The target was the alanine acetyl transferase (YoaA protein) of Loigolactobacillus, possibly a single domain of it: MKFELYHPMMSTNYTLDWLTQTPLKQIKAALPSQSSMTATAQQINQAMQLIMHNQALIWGITHRQTKTFCGIVRLDISPDQQATLKFSYRQQTLTLAAQLEIIAYLAAFTFKQLKLQRFVVNTANSAVGLRRQLLTQNYSPSKEKIYLIKNK

The starting design was a minibinder of 73 residues: DDMYHYFARIPVRDKDGNIVYFFISILLDADGNIVMSNAVNADGKVVSIPLNPEAREAFLRALAQGKERFGLN

Folding the sequences together gives this model.
């Protein structure tokens, strides 16, 4: 399975695409780090290498109607048939509604396209209310409470 | 002023006939000038500018594609 083939991905309101498709300044402005333009470019390089080596899926998130770059979503694939989702964004650039929509979309992708058995959300630094909402949607907490698990 | 990142994976056959991949990364400024360029092997190690004509031409094609994608000529 080649991870480089999974772009663009389109939920109802958001496009998930490779970070190389977005001008660098827009990415830098939406990330929590204060890295230089050159350091940000190197981080994008590292993300693309992970994708090309089938180690992770890493997408930039764009709100389609406004064309606003909102942040990054990462999906790590483990050998034990699990995908783990994490968002990276600056305060207020990725809303709770956006996070719920993208999580639902990538959960379906994980089970139906990647044919994996478990989908995990890392809720560290997520929007206020995300954990509470996911617990109403058949997610169960892990022993480390920041992880919420959904089985196929 | 923004910067534009172009990335490509280029397959190259080594002297033993094995396919190895070079990752070409080009960072362009708003005027289309190269701010940074790298050729890295599959292990992520920065390698010398390719000596053979095939690898050099692949790099130049990647540069042209990056400029075209972002409208930088």
């Amino acid at each position: 399975m080649k991870f480089e083939l999974y772009h663009p991905m389109m939920s109802t309101n958001y496009t998930l695409d490779w970070l190389t498709q977005t001008p660098l300044k827009q990415i830098k402005a939406a990330l929590p780090s204060q890295s230089s333009m050159t350091a940000t470019a190197q981080q994008i390089n590292q993300a693309m290498q992970l994708i090309m080596h089938n180690q992770a899926l890493i997408w930039g998130i764009t709100h389609r109607q406004t064309k606003t770059f909102c942040g990054i979503v990462r999906l790590d694939i483990s050998p034990d048939q699990q995908a783990t989702l994490k968002f990276s964004y600056r305060q207020q650039t990725l809303t709770l509604a956006a996070q719920l929509e993208i999580i639902a979309y990538l959960a379906a992708f994980t089970f139906k396209q990647l044919k994996l058995q478990r989908f995990v959300v890392n809720t560290a630094n997520s929007a206020v209310g995300l954990r509470r909402q996911l617990l109403t949607q058949n997610y169960s907490p892990s022993k480390e409470k920041i992880y919420l698990i959904k089985n196929k | 002023d923004d910067m534009y990142h172009y990335f490509a994976r280029i397959p190259v056959r080594d002297k033993d006939g094995n396919i190895v991949y070079f990752f070409i990364s080009i960072l362009l400024d708003a005027d289309g000038n190269i701010v940074m360029s790298n050729a890295v092997n599959a292990d992520g190690k920065v390698v010398s500018i390719p000596l053979n004509p095939e690898a050099r031409e692949a790099f130049l094609r990647a540069l042209a594609q990056g400029k075209e994608r972002f409208g930088l000529n």

The site on the target was mostly helical. One stretch supplied M37, T38, A41, Q42, I44, N45, M48, Q49, M52 and H53, mixing nonpolar side chains with hydrogen-bonding ones. E4, T20, Q21, L24 and K25 also lay in helices, and K2, W18 and N54 in loops. All structures and outcomes here were predicted computationally, and none was tested by experiment.

Each variant was made from the template, meaning the best design so far, and compared with it. Edited residues always belong to the binder. The starting design could not be placed reliably on the target, so its residues had no assignable contacts.

The first variant combined D1->K, reversing the side-chain charge at the binder's N terminus, with F70->Q in its helix. The predicted interaction with the target was weakened. No dependable pose emerged to explain why, and the starting design remained the template.

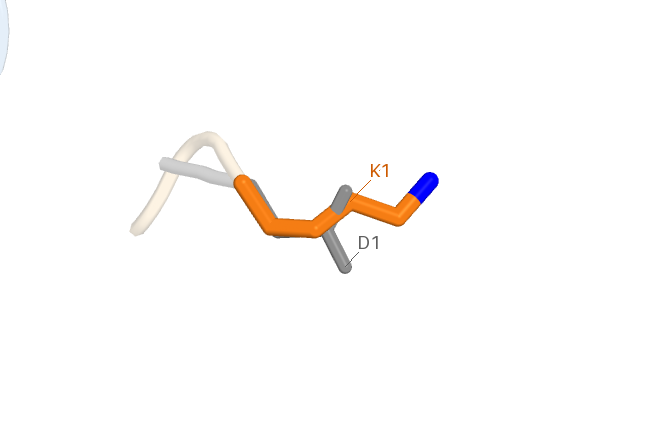
D1->K, with the old binder laid onto the new pose, the old side chain gray and the new one orange; target residues, blue in other close-ups, are too distant to be drawn. These views use one predicted model apiece and draw its polar contacts as dashes; some don't hold up in repeat predictions, and the text doesn't count them.

Y4->G removed a ring from the first strand, while L27->F added one to the second. The pair was computed to reduce affinity. The binder's position stayed uncertain, although glycine generally destabilizes a strand and may have done so here.

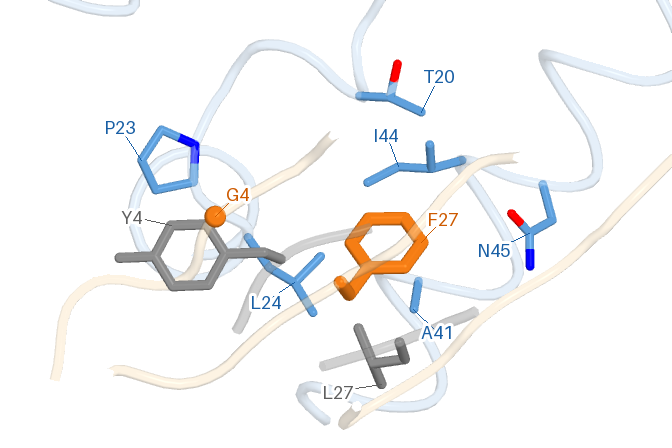
L27->F and Y4->G, with target T20, P23, L24, A41, I44 and N45.

F7->Y gave a first-strand ring a hydroxyl, and S25->K put a long, positive side chain on the second strand. The expected strength of binding shrank. Without a reliable complex, the loss could not be traced to either edit.

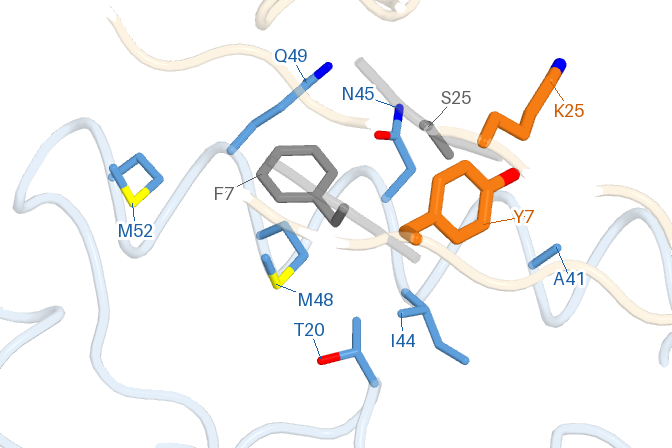
F7->Y and S25->K, with target residues including N45, M48, Q49 and M52.

Another variant joined D1->F at the terminus to Y4->F and R9->Y on the first strand and F23->I on the second. This more hydrophobic design ended up a weaker binder in the prediction. Extra nonpolar surface was not enough to define a pose.

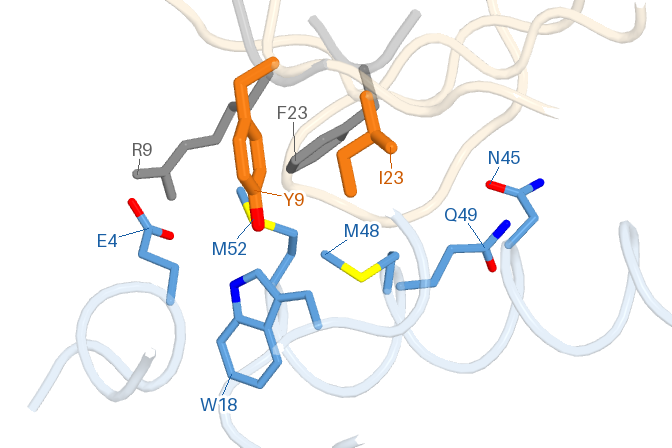
R9->Y and F23->I, with the old binder laid onto the new pose, near target E4, W18, M48 and M52.

D2->F replaced an acid in the N-terminal loop with a ring, and S25->N replaced a second-strand hydroxyl with an amide. The modelled interaction was weakened, with no trustworthy contacts to suggest a cause.

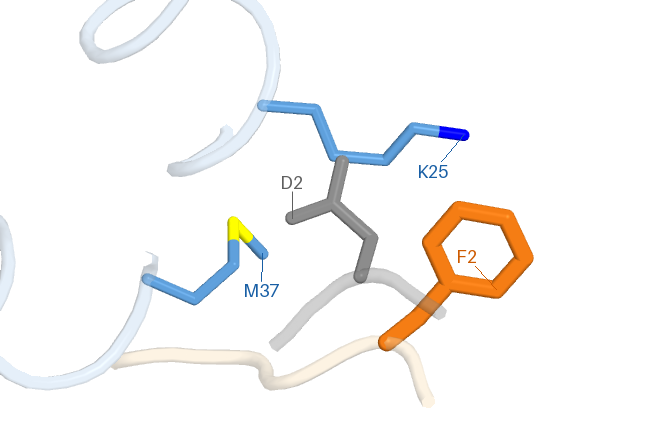
D2->F, with the old binder laid onto the new pose, near target K25 and M37.

D2->F then appeared with two other loop edits, M3->H and A42->S, and with R9->L on the first strand. The set was an affinity-reducing change in the prediction, and the docking remained unresolved.

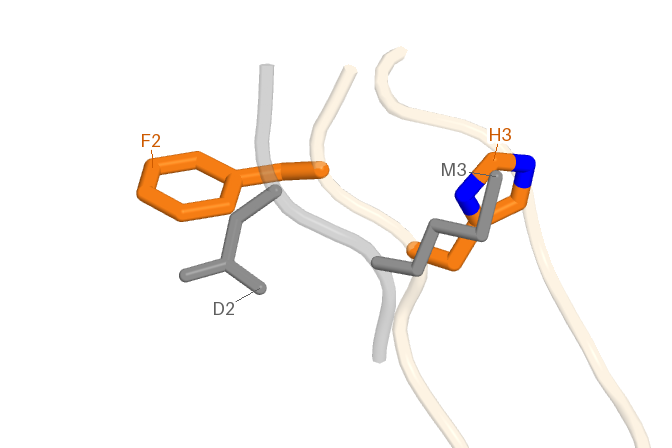
D2->F and M3->H, with the old binder laid onto the new pose and no target residue near enough to draw.

D2->N neutralized a loop charge, while H5->S, A42->G and R69->A shortened side chains in the first strand, a loop and the helix, respectively. Computed binding strength fell. The complex was again too uncertain to interpret.

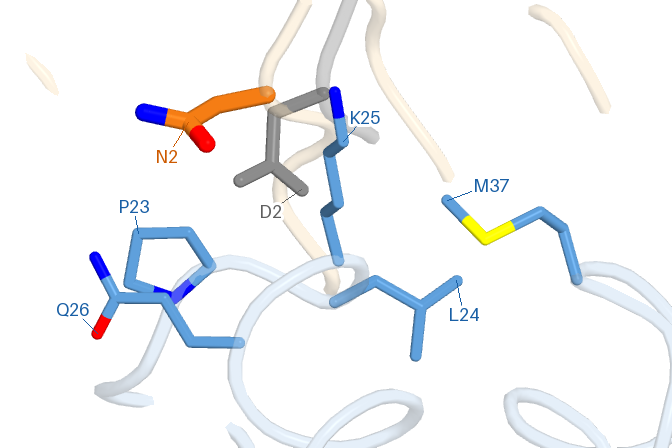
D2->N, with target P23, L24, K25, Q26 and M37.

M36->T and V40->T placed threonines on the third strand, alongside R69->Q and F70->S in the helix. With these swapped in, the design was expected to bind more weakly. Threonine usually suits strands, but no clear binding mode followed.

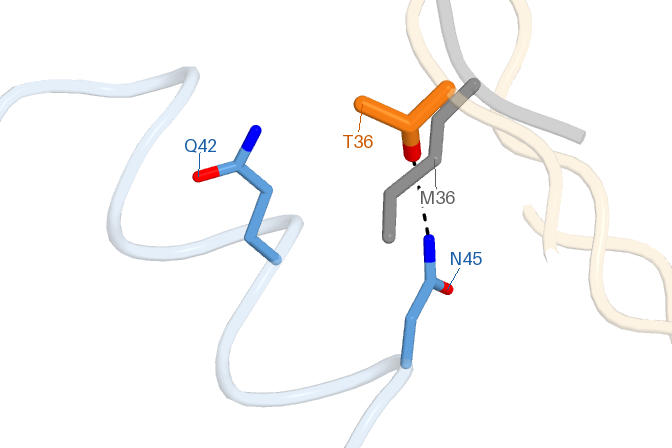
M36->T, with the old binder laid onto the new pose, near target Q42 and N45.

H5->V and F7->V exchanged two rings on the same face of the first strand for small, branched side chains. The predicted interaction was weakened. Lost packing surface was a possible cause, though there was no firm pose to support it.

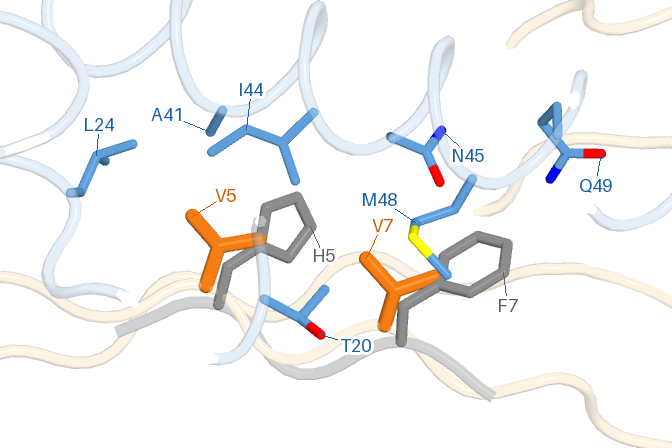
H5->V and F7->V, with target residues including T20, A41, I44, N45 and M48.

M3->F added a ring to the N-terminal loop as H5->S removed one from the first strand. Together they reduced the computed affinity and left the placement unsettled. The starting design was still the template.

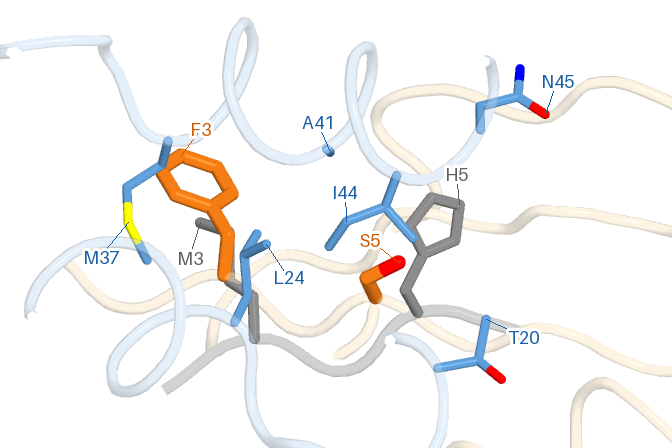
M3->F and H5->S, with target T20, L24, M37, A41, I44 and N45.

F23->D and N38->E introduced acids on the second and third strands. The predicted strength of binding grew greatly, and the binder took up a well-defined pose. Its D23 formed a hydrogen bond to target Q49, while E38 only grazed target N45. A carboxylate can accept a hydrogen bond from a glutamine amide, which probably suited this spot better than a phenyl ring, although neither edit was tested alone. Both were carried into the new template.

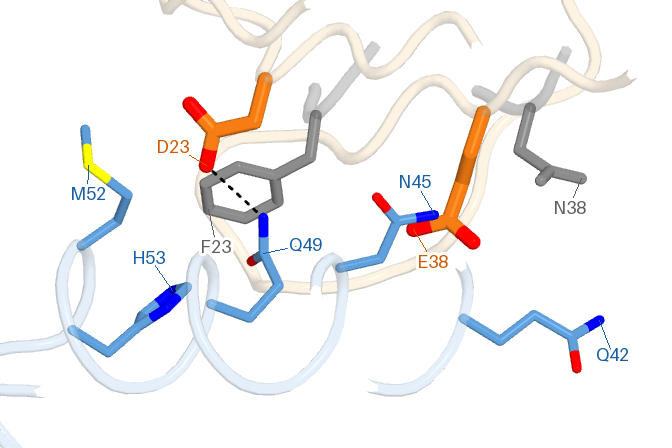
F23->D and N38->E, with target Q42, N45, Q49, M52 and H53.

V40->T altered a third-strand valine that rested against target Q49, and A42->S a loop alanine that just reached target H53. The design ended up a weaker predicted binder and was set aside. T40 still lay against Q49, and the backbone of S42 hydrogen-bonded to H53, while binder F7 lost its packing with target W18. These mixed changes did not clearly explain the result.

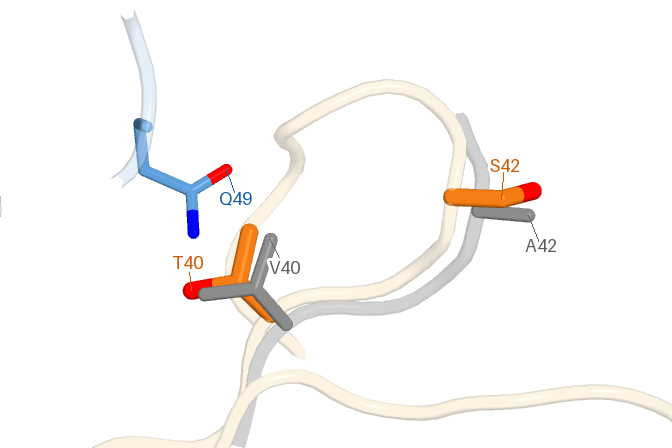
V40->T and A42->S, with target Q49.

R9->K changed a first-strand arginine that formed a salt bridge with target E4 and leaned on target M52. It came with V40->F, at the valine beside target Q49. The modelled interaction was strengthened, and this variant became the template. K9 kept the salt bridge without the M52 contact, and F40 covered both N45 and Q49 of the target. Hydrogen bonds appeared from binder E38 to N45 and from the binder's A42 backbone to H53. These gains may have contributed, and the improvement came even though F7 again parted from W18.

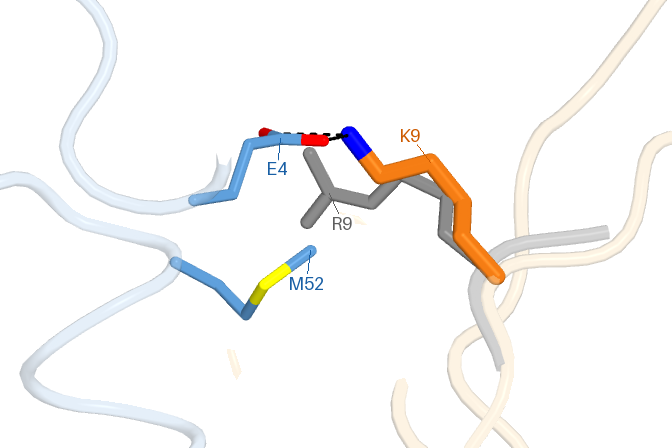
R9->K, with target E4 and M52.

D23->L and E38->R replaced two acids: D23 hydrogen-bonded to target Q49 and lay against M52, and E38 hydrogen-bonded to target N45. The pair was predicted to reduce affinity sharply and was dropped. L23 retained the M52 contact, but both hydrogen bonds vanished, with R38 merely brushing N45. Binder F7 gained packing with N45, while D2 and M3 lost contacts around target P23 and L24. The target's amides seemed to favor acidic partners here.

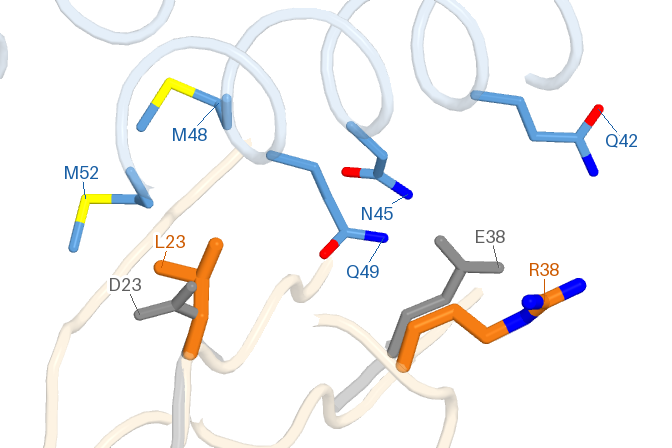
D23->L and E38->R, with target Q42, N45, M48, Q49 and M52.

Y4->F removed the hydroxyl from a ring resting on target P23, and D43->P replaced a loop residue at the fringe of target H53. Expected binding strength shrank markedly, so the template stood. F4 still met P23 and P43 packed against H53, but binder D23 lost its bond to Q49, and binder L27 left target L24 and T38. Proline may have constrained the loop and shifted the sheet, though the missing hydroxyl could also have mattered.

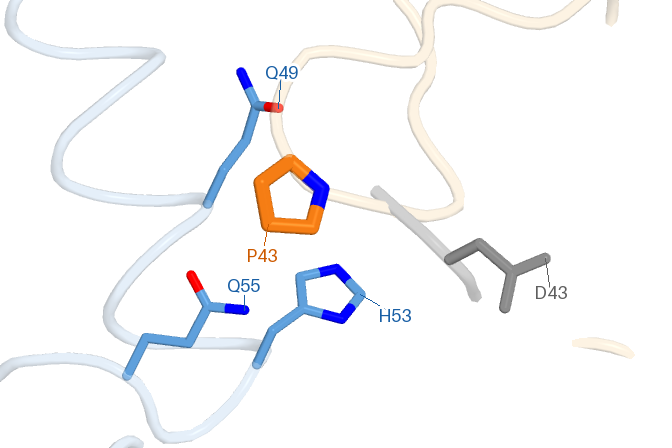
D43->P, with the old binder laid onto the new pose, near target Q49, H53 and Q55.

D1->R, M3->Y, F40->R and R69->K were made together. D1 had skimmed target K25 and M37, and M3 had packed against target L24 and M37, sharing a backbone hydrogen bond with L24. F40 had covered N45 and Q49, and R69 had hydrogen-bonded to target Q21. The design ended up a far weaker binder in the prediction and was not kept. It no longer had a reliable pose. Added positive charge near K25 or within the interface was one possible cause.

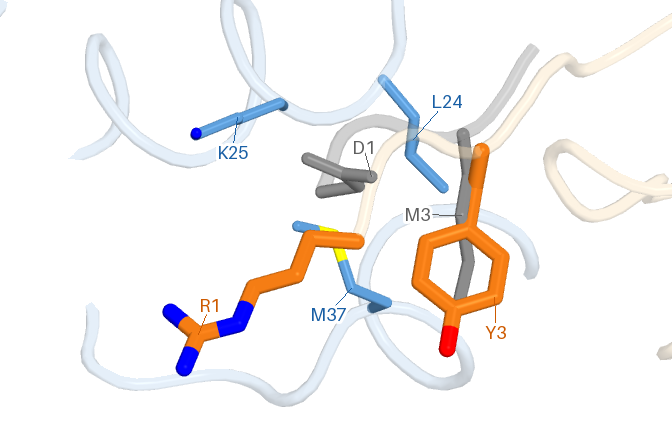
M3->Y and D1->R, with target L24, K25 and M37.

The next variant carried H5->F, F40->V, G44->Y and R69->K. H5 had sat against target T20, A41 and I44 and hydrogen-bonded to N45, while loop residue G44 had scarcely reached target Q49 and H53. F40 and R69 had the contacts just described. The computed interaction was strengthened, and all four edits entered the template.

F5 packed against T20, A41, I44 and N45, and Y44 against H53. V40 and K69 kept only marginal contacts, and binder D2 traded its P23 contact and its bonds to the target backbone for a salt bridge with K25. A phenyl ring on the largely nonpolar patch and a tyrosine against histidine plausibly outweighed the losses, but the contributions could not be separated.

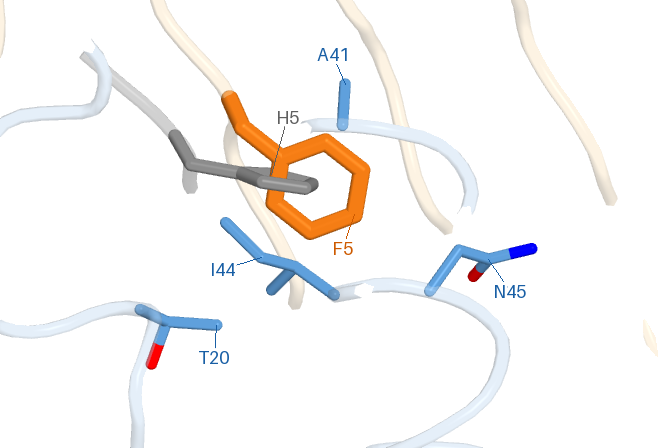
H5->F, with target T20, A41, I44 and N45.

D1->W and D2->G changed the terminal acids, one barely in reach of target K25 and M37, the other paired with K25. With them, F5->M and Y44->Q replaced the rings on the A41 patch and on H53. The set greatly reduced predicted affinity and was rejected. W1 and G2 made no lasting target contact, and M5 packed only against N45, although Q44 still met H53 and V40 regained Q49. Losing the salt bridge and the nonpolar packing was the likely cost.

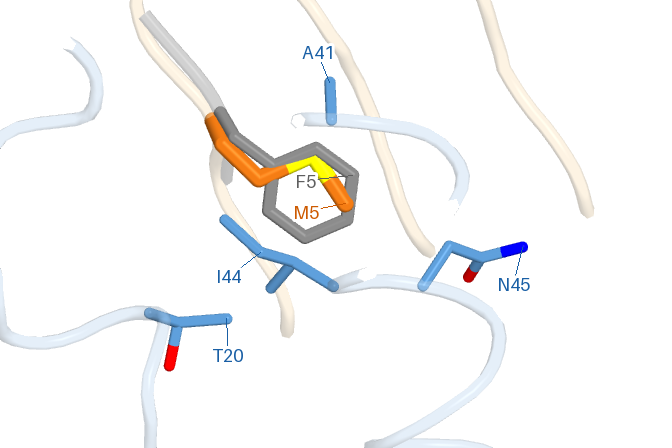
F5->M, with target T20, A41, I44 and N45.

F7->K replaced a ring that now lay against target W18, M48 and M52, and E38->N shortened and neutralized the partner of target N45. Modelled binding strength shrank steeply, and the pose became uncertain. A charged lysine probably suited that hydrophobic cluster poorly, and asparagine may have been too short to reach N45. Neither edit was retained.

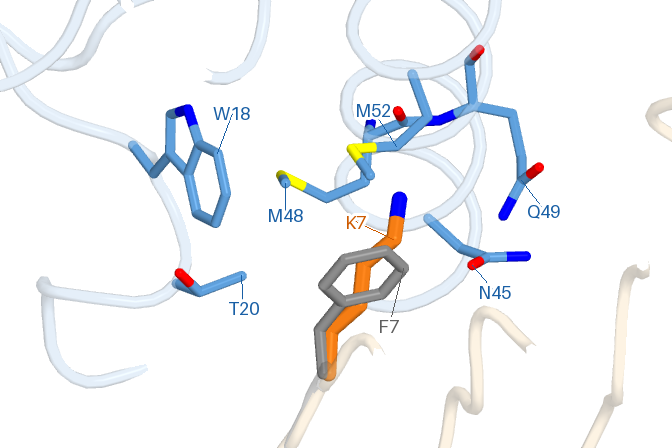
F7->K, with the variant laid onto the template's pose, near target residues including W18, M48 and M52.

The best design overall was therefore the template formed by H5->F, F40->V, G44->Y and R69->K. Relative to the start it carried H5->F, R9->K, F23->D, N38->E, G44->Y and R69->K, position 40 having returned to valine. It ranked far above the starting design and had a confidently predicted interface. Its sequence was: DDMYFYFAKIPVRDKDGNIVYFDISILLDADGNIVMSEAVNADYKVVSIPLNPEAREAFLRALAQGKEKFGLN

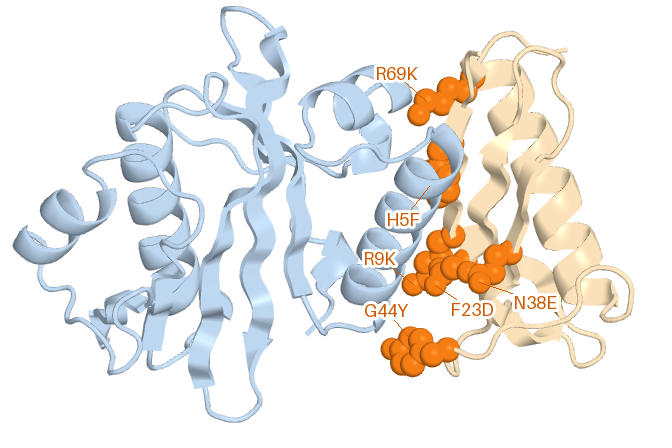
The final complex, with the target pale blue, the binder pale orange and side chains that differ from the start shown as orange spheres.

The predictions favored a binder sheet that matched the target's helical surface patch by patch, although grouped edits left each position's role an inference. Phenylalanines at binder positions 5 and 7 covered the target patches around A41 and I44 and around W18, M48 and M52. Nonpolar M3, L27 and M36 added packing against target M37, T38 and Q42, respectively, and aromatic Y44 met target H53. Binder S25 and E38 supplied hydrogen bonds to target N45. An aspartate was favored at position 23, where it lay against M52 in the final design and had bonded to Q49 in earlier templates. At the edges, binder D2 and K9 formed salt bridges with target K25 and E4, though K9 also sat near the like charge of target K2.

The predictions disfavored variants with smaller or more polar replacements for the two phenylalanines, without the acids at 2, 23 or 38, with a polar or charged residue at 40, or with proline at 43.